Side-chain swaps in a minibinder against PhoP

The target is the alkaline phosphatase synthesis transcriptional regulatory protein PhoP from Lachnospiraceae, possibly a single domain of it.

Target sequence: MGLWGLWLKIKRNTDSEAILYYKDLKIDYEKKRVWLKEKEIKLTPKEWKLLELLSRNKGRIITKDVLLNQVWDIDGKYVEEHAVTVSINRLRKKIEKNTEYIYIKNIFGLGYTFGE

Starting binder sequence: SLEEEARDAYVFLIDAPDELPEASDPEARRRLERFRRLARERRGEPKAEILRRAFREAPGLLYFLRKYEEPLRELYGPEDYDAYMSVIMRVIQ

Backbone model:
């Protein structure tokens, strides 16, 4: 495989992993930017990390403990699962305000999921 | 209840060092990191009590929140930011 062929392979993989188009959302993982119906949504770093983790695992249930561990660091020992709830609620207010879709669902007793 | 409302403001202050959109104000960062240390030392206490102690022991924290009100309100949304500040003011009176 020549150098040009390797470059094409790397470029394709970057493109396929870099952007998620899902209903009214466009999520650019490389640039850490998100749009709802072509209007960019400003997220806090925590809100971005939550969106990234959930959307990269579309359709899977992610527990509050996993979200807490992945998004909040060791200092998260003095924040509880309530921090996840607060931040998810803020994130939902931003990405679900001007659309007919629900992107993040609370799966009672288990956690959260992105998508259907 | 005041304690339930204080829990939201507590999370806001714990997260703020990681969520401040401008990473460039070292004094602001130090004030927020000091809050994190106080919260760790007093783990298990009611959140309203932790907030009350933090603002009493470091009044400059309130000055910082007022100084960066506009960017924080934009980042968190006016309604949520104003609710956090309202609870903080009620707790520290």
């Amino acid at each position: 495989m020549g150098l040009w062929g390797l470059w094409l392979k790397i470029k394709r993989n970057t493109d396929s992993e870099a952007i998620l188009y899902y209903k009214d959302l466009k999520i650019d993982y490389e640039k850490k930017r998100v749009w709802l119906k072509e209007k960019e949504i400003k997220l806090t770093p925590k809100e971005w990390k939550l969106l990234e983790l959930l959307s990269r695992n579309k359709g899977r249930i992610i527990t509050k403990d996993v979200l807490l561990n992945q998004v909040w660091d060791i200092d998260g020992k003095y924040v509880e699962e309530h921090a996840v709830t607060v931040s998810i609620n803020r994130l939902r207010k931003k990405i679900e305000k001007n659309t007919e879709y629900i992107y993040i669902k609370n799966i009672f007793g288990l956690g959260y999921t992105f998508g259907e | 209840s005041l304690e339930e409302e204080a829990r939201d403001a507590y999370v806001f202050l714990i997260d703020a060092p990681d969520e401040l959109p401008e990473a460039s104000d070292p004094e602001a960062r130090r004030r927020l990191e000091r809050f994190r240390r106080l919260a760790r030392e007093r783990r298990g206490e009611p959140k309203a009590e932790i907030l009350r102690r933090a603002f009493r022991e470091a009044p400059g924290l309130l000055y910082f929140l007022r100084k960066y009100e506009e960017p924080l309100r934009e980042l968190y949304g006016p309604e949520d930011y104003d609710a956090y500040m309202s609870v903080i003011m009620r707790v520290i009176q």

All structures here are computed, so every effect on binding is a prediction rather than a measurement.

The first variant is G77L. The binder's Gly77 sits in a loop and has no steady contact with the target. Per the model, binding moves sharply upward from the starting sequence. Leu77 packs against the target's Arg90, Lys93 and Lys94, while binder Arg36 loses its salt bridge to target Asp75. Arginine and lysine have long hydrocarbon stems beneath their charged tips, and leucine probably gains by covering them. G77L is carried forward into the parent sequence, on which new swaps are made.

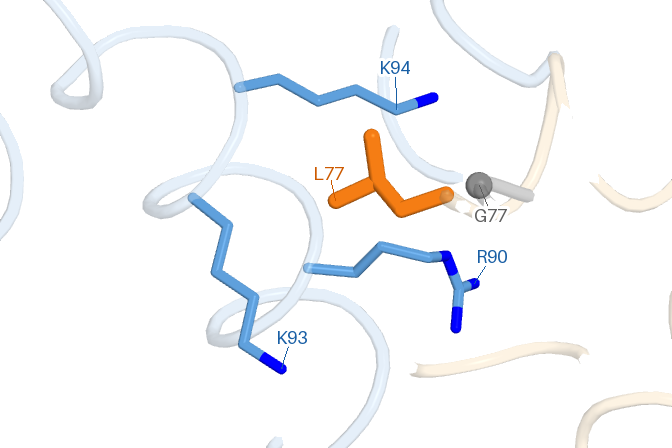
G77L beside target Arg90, Lys93 and Lys94, with the old side chain in gray, the new one in orange and target residues in blue. Only one of the repeated predictions is pictured each time, with dashes for its possible hydrogen bonds; the discussion ignores those that don't recur across predictions.

Y10L changes a tyrosine in the binder's first helix that hydrogen bonds to the backbone of target Tyr78. The predicted outcome is a large loss in engagement of the target. The model cannot place this variant with confidence. Leucine has neither the hydroxyl nor the ring of tyrosine, and either could matter. The parent sequence stays.

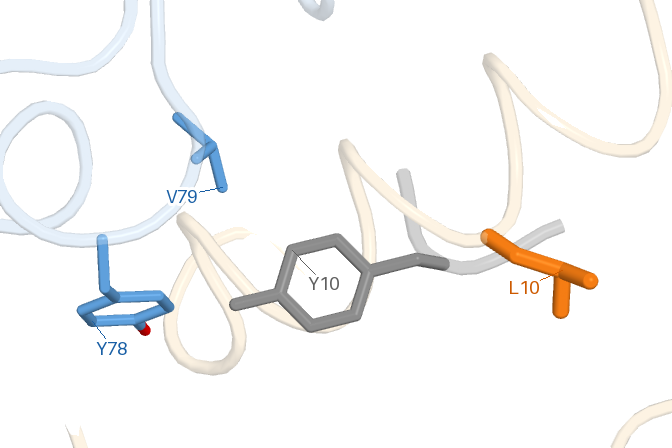
Y10L laid onto the parent's pose, with target Tyr78 and Val79.

D8W, in the same helix, replaces an aspartate that hydrogen bonds to target His82. The computed verdict is much reduced binding. Trp8 rests against target Val86 instead, and this nonpolar contact apparently cannot repay the lost hydrogen bond or the cost of fitting a bulky ring. Asp8 is retained.

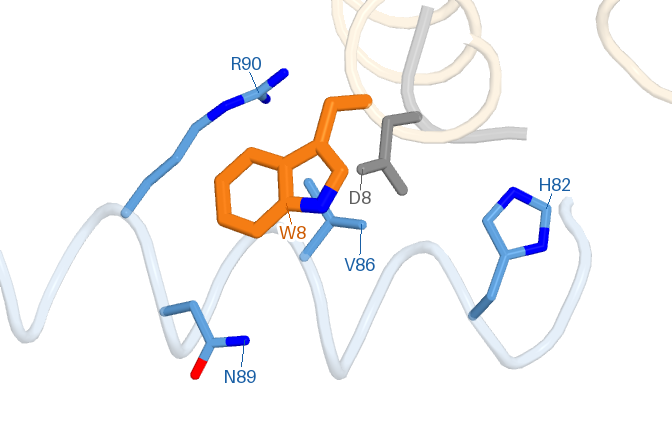
D8W with target His82, Val86, Asn89 and Arg90.

E33D shortens an acidic residue in the binder's second helix that makes no lasting target contact. Predicted binding strength seems level with the parent sequence. Asp33 also stays clear of the target, which likely explains the tolerance. The bridge from binder Arg36 to target Asp75 returns without evident benefit, and the swap is not kept.

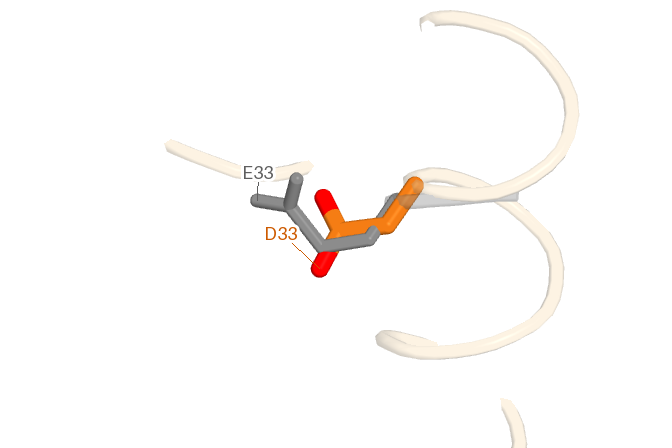
E33D, with no target residue close enough to be drawn.

R36Y alters that arginine, which in the parent sequence lies near the like charge of target Lys46. Modelled binding of the target deteriorates badly, and no reliable pose emerges. Removing a repulsion might be expected to help, so the contacts do not explain this result. Arg36 stays.

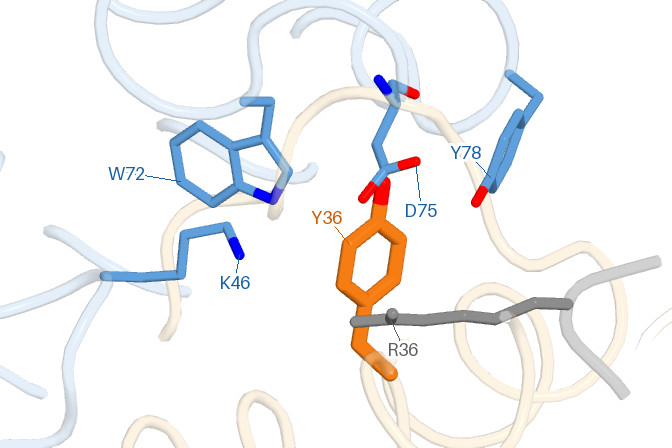
R36Y laid onto the parent's pose, with target Lys46, Trp72, Asp75 and Tyr78.

E19A trims a glutamate in the binder's first helix that lies against target Thr44 and Pro45. In the model, binding falls far below that of the parent sequence. The variant's position on the target becomes uncertain. Alanine removes a negative charge in the neighborhood of target Lys46, which may be the costly part. The swap is dropped.

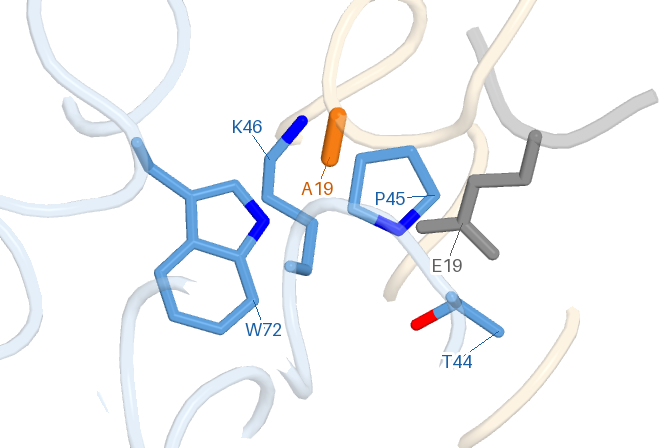
E19A laid onto the parent's pose, with target Thr44, Pro45, Lys46 and Trp72.

Y76D changes a tyrosine in the binder's fourth helix that packs against target Thr44 and Arg90. The computed outcome is a heavy loss of engagement, with no dependable bound arrangement. Although aspartate could in principle pair with arginine, the site seems to need the broad surface of the ring. The parent sequence is unchanged.

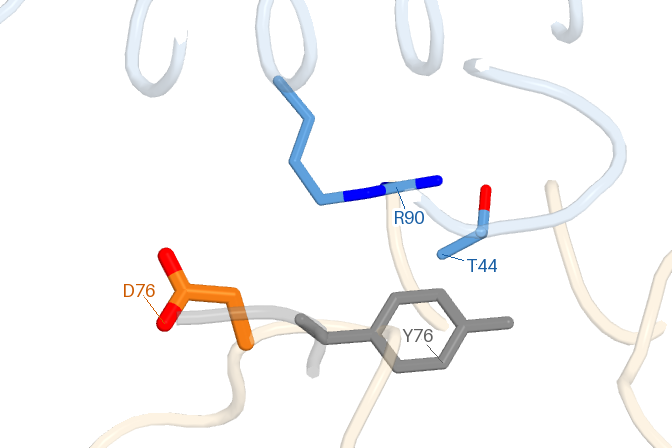
Y76D laid onto the parent's pose, with target Thr44 and Arg90.

E19D returns to binder Glu19 and its contact with target Thr44 and Pro45. The verdict is improved binding, as predicted against the parent sequence. Asp19 only grazes those residues, so added packing is not the explanation. Taken with E19A, this suggests that the acidic group matters and is better placed on a shorter stem. The parent sequence becomes G77L+E19D.

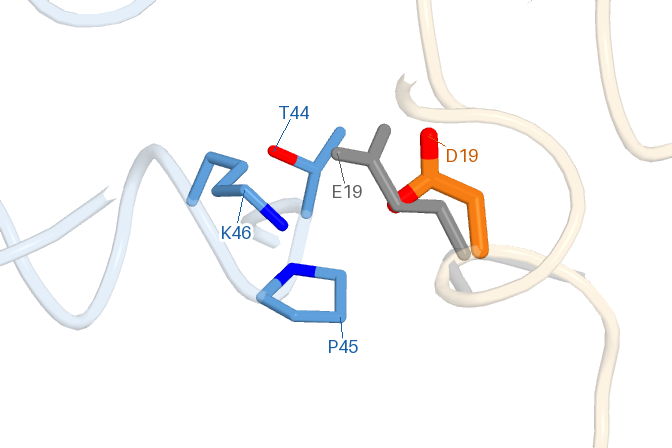
E19D with target Thr44, Pro45 and Lys46.

D15W replaces a first-helix aspartate that lies against target Lys46 and hydrogen bonds to target Trp72. Computed binding strength seems far lower than for the parent sequence. Trp15 contacts the target's Lys46, Trp72 and Val79, but the hydrogen bond is gone. Elsewhere on the binder, Asp19 settles against Thr44, Asp18 loses its salt bridge to Lys46, and Arg36 is no longer near that lysine. The bulky ring probably disrupts a closely fitted polar cluster, and it is not kept.

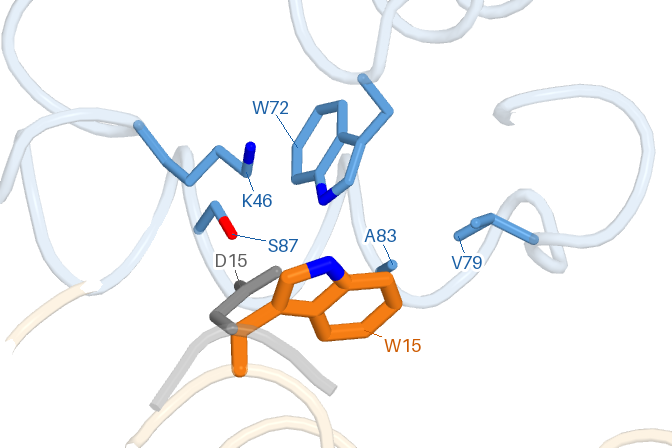
D15W with target Lys46, Trp72, Val79, Ala83 and Ser87.

L75I changes a leucine in the binder's fourth helix that packs on target Thr44 and hydrogen bonds through its backbone to target Lys94. Predicted binding deteriorates greatly. Ile75 keeps both interactions, and the only other change is that binder Arg36 is no longer close to target Lys46, so the contacts leave the loss unexplained. The exact shape of the side chain may matter. Leu75 stays.

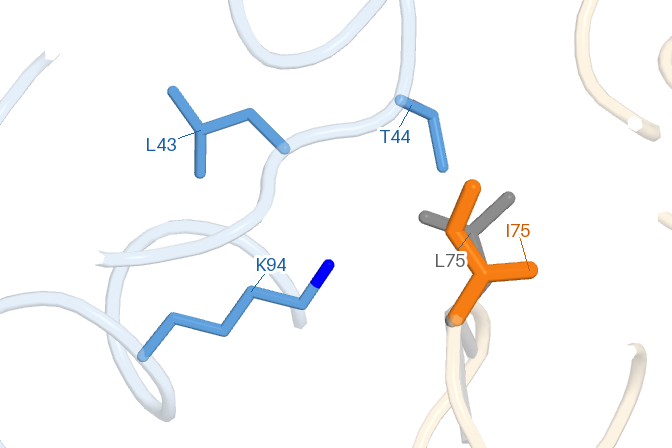
L75I with target Leu43, Thr44 and Lys94.

R43Y swaps a binder loop arginine that lies along target Lys77 and Tyr78. Per the model, binding moves steeply downward, and the complex has no well-defined pose. A rigid ring may be unable to follow this surface as the long, flexible arginine does. The parent sequence keeps Arg43.

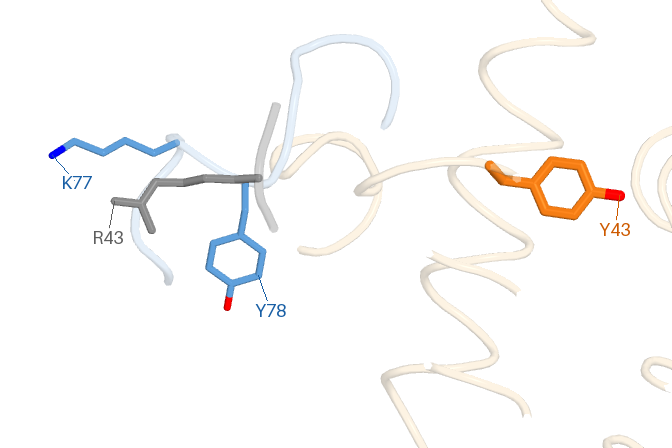
R43Y laid onto the parent's pose, with target Lys77 and Tyr78.

A39S adds a hydroxyl to an alanine in the binder's second helix that just brushes target Tyr78. The predicted outcome for engagement is a loss. Ser39 sits more fully against Tyr78, and binder Arg36 leaves the vicinity of target Lys46. Neither change looks harmful, but serine favors helices less than alanine does, and its hydroxyl finds no hydrogen bond partner on the target. The swap is set aside.

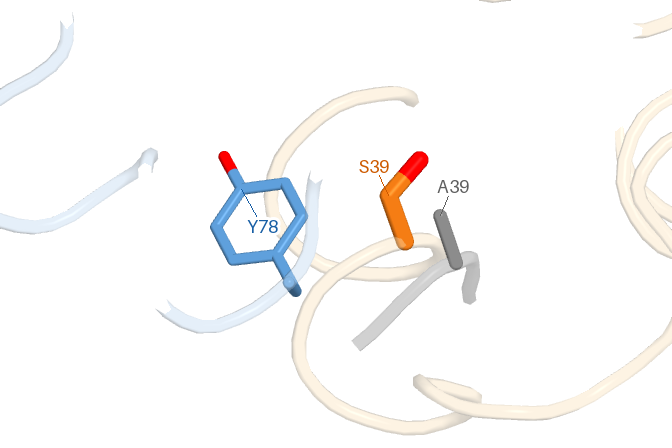
A39S with target Tyr78.

Y76Q revisits the binder tyrosine that rests on target Thr44 and Arg90. The modelled verdict is greatly reduced binding, without a trustworthy pose. Neutral glutamine fares poorly just as charged aspartate does, which points to the missing ring as the shared cause. Tyr76 remains.

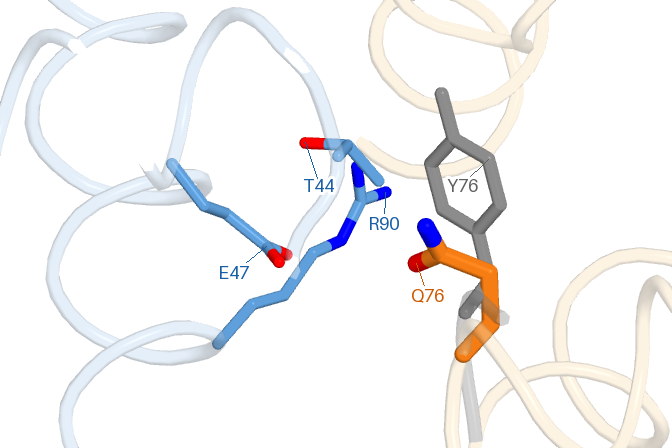
Y76Q with target Thr44, Glu47 and Arg90.

V11F enlarges a first-helix valine that packs against target Ala83. Binding strength is predicted to be far below that of the parent sequence. Phe11 reaches the target's His82, Ala83 and Val86, but the binder shifts. It loses the salt bridge from its Arg7 to target Glu80, along with the hydrogen bonds from its Asp8 to His82 and its Tyr10 to the Tyr78 backbone. The ring seems too large for the space and likely pries the helix out of position. Val11 is kept.

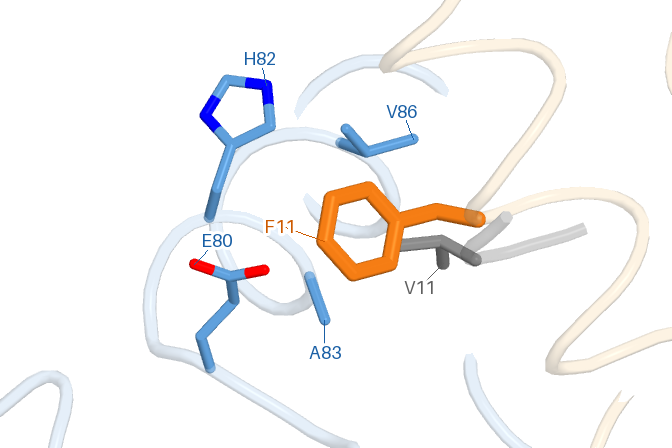
V11F with target Glu80, His82, Ala83 and Val86.

D15E lengthens the binder aspartate that touches target Lys46 and hydrogen bonds to target Trp72. Computed binding of the target deteriorates. Glu15 preserves both interactions, yet binder Asp18 again loses its bridge to Lys46, and binder Arg36 is no longer near it. Both larger residues tried here cost that bridge, suggesting that the short aspartate leaves room for the lysine to pair with Asp18. The parent sequence stays.

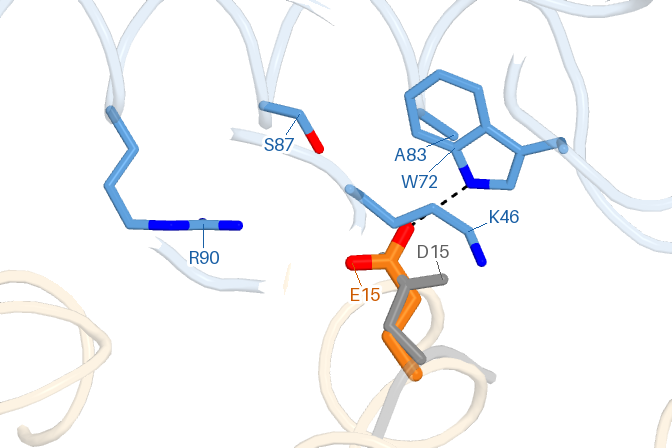
D15E with target Lys46, Trp72, Ala83, Ser87 and Arg90.

L75F puts a ring in place of the binder leucine that contacts target Thr44 and, through its backbone, Lys94. In the model, binding drops a long way. As with isoleucine, these contacts survive while binder Arg36 parts from target Lys46, so no clear cause appears. Hydrophobic character alone seems insufficient here, and the swap is discarded.

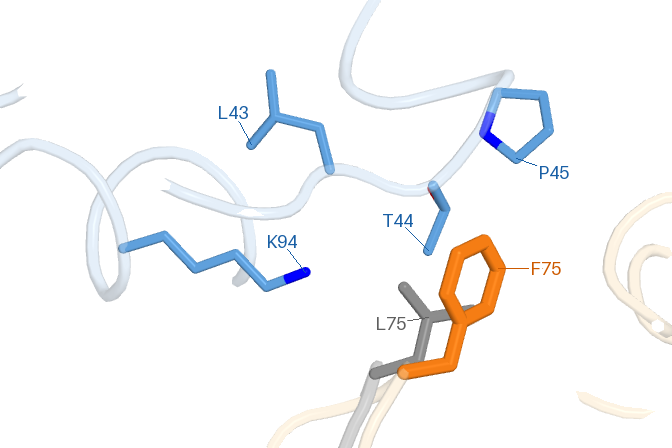
L75F with target Leu43, Thr44, Pro45 and Lys94.

Y10N gives a small polar side chain to the binder position that hydrogen bonds to the backbone of target Tyr78. The expected outcome is a large loss of engagement, and the model finds no convincing placement. Asparagine can form hydrogen bonds but is much shorter. Together with Y10L, this implies that the site needs tyrosine's reach, its ring or both. Tyr10 stays.

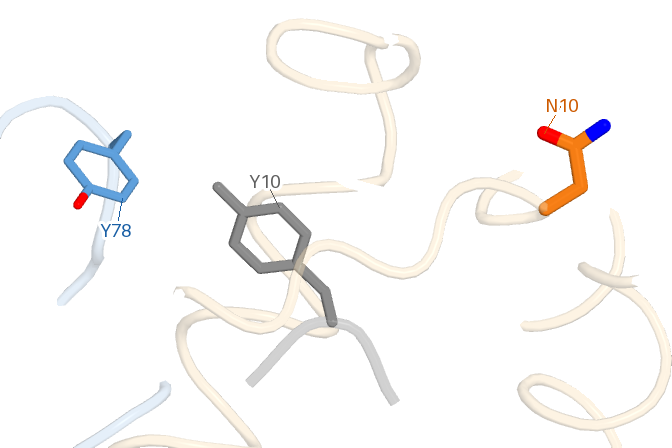
Y10N laid onto the parent's pose, with target Tyr78.

D80Q neutralizes an aspartate in the binder's fifth helix that forms a salt bridge with target Lys93. The computed verdict is reduced binding. Gln80 instead lies against target Arg90 and hydrogen bonds to it. On so basic a patch, a neutral hydrogen bond is probably a poor trade for a charge pair. Asp80 is retained.

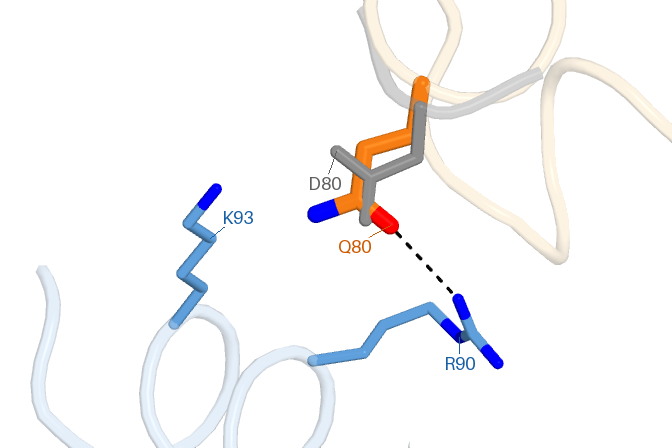
D80Q with target Arg90 and Lys93.

I14Y changes a first-helix isoleucine that packs against target Tyr78. Predicted binding strength is higher than for the parent sequence. Tyr14 lies against the target's Asp75, Tyr78 and Val79 and hydrogen bonds to Asp75. Binder Arg40 also gains a salt bridge to Asp75, while binder Arg7 loses its bridge to target Glu80 and binder Arg36 is no longer beside target Lys46. Tyrosine likely suits this mixed surface by offering a ring to the nonpolar residues and a hydroxyl to the acid. The swap is carried forward.

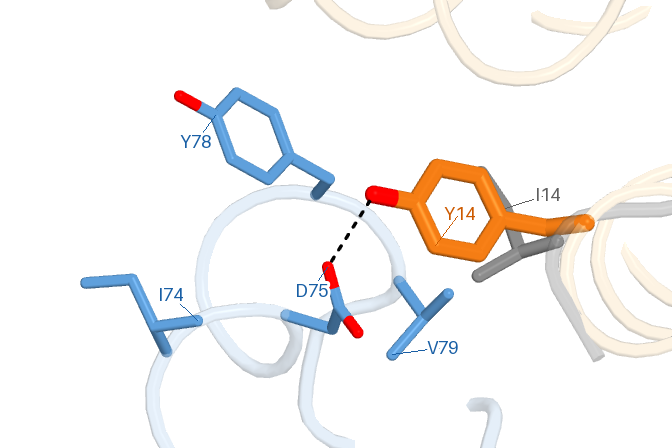
I14Y with target Ile74, Asp75, Tyr78 and Val79.

The best design overall is G77L+E19D+I14Y, which has a confidently modelled interface and is predicted to bind far better than the starting binder.

Final binder sequence: SLEEEARDAYVFLYDAPDDLPEASDPEARRRLERFRRLARERRGEPKAEILRRAFREAPGLLYFLRKYEEPLRELYLPEDYDAYMSVIMRVIQ

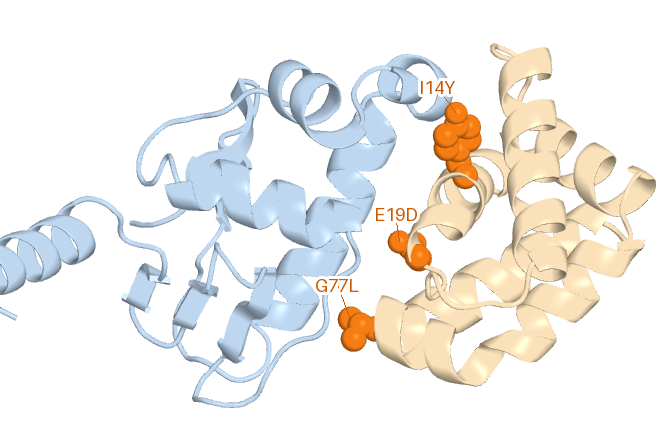
The whole final complex, with the target in pale blue, the binder in pale orange and side chains that differ from the start as orange spheres.

Around the target's Asp75, Lys77, Tyr78 and Val79, the predictions favor tyrosines at binder positions 10 and 14, which combine packing with hydrogen bonds, supported by Arg40 and Arg43. Near target Thr44, Lys46 and Trp72, they favor short acidic side chains: Asp15 and Asp19, alongside Asp18. At target His82 and Ala83, they favor the hydrogen bond from binder Asp8 and the compact Val11.

On the basic patch of target Arg90, Lys93 and Lys94, the predictions favor nonpolar cover for the side-chain stems from binder Tyr76 and Leu77, with Asp80 supplying an opposite charge. Binder Leu75 is preferred beside them, and the untested Tyr84 hydrogen bonds to Arg90.

The modelled results argue against bulky rings at binder positions 8, 11, 15, 36, 43 and 75, against smaller side chains at 10 and 76, and against removing the charge at 19 or 80. Even conservative swaps at 15, 39 and 75 lower predicted binding. Added contact appears to help where there is room for it, as at 14 and 77, and to hurt where it displaces neighboring polar interactions.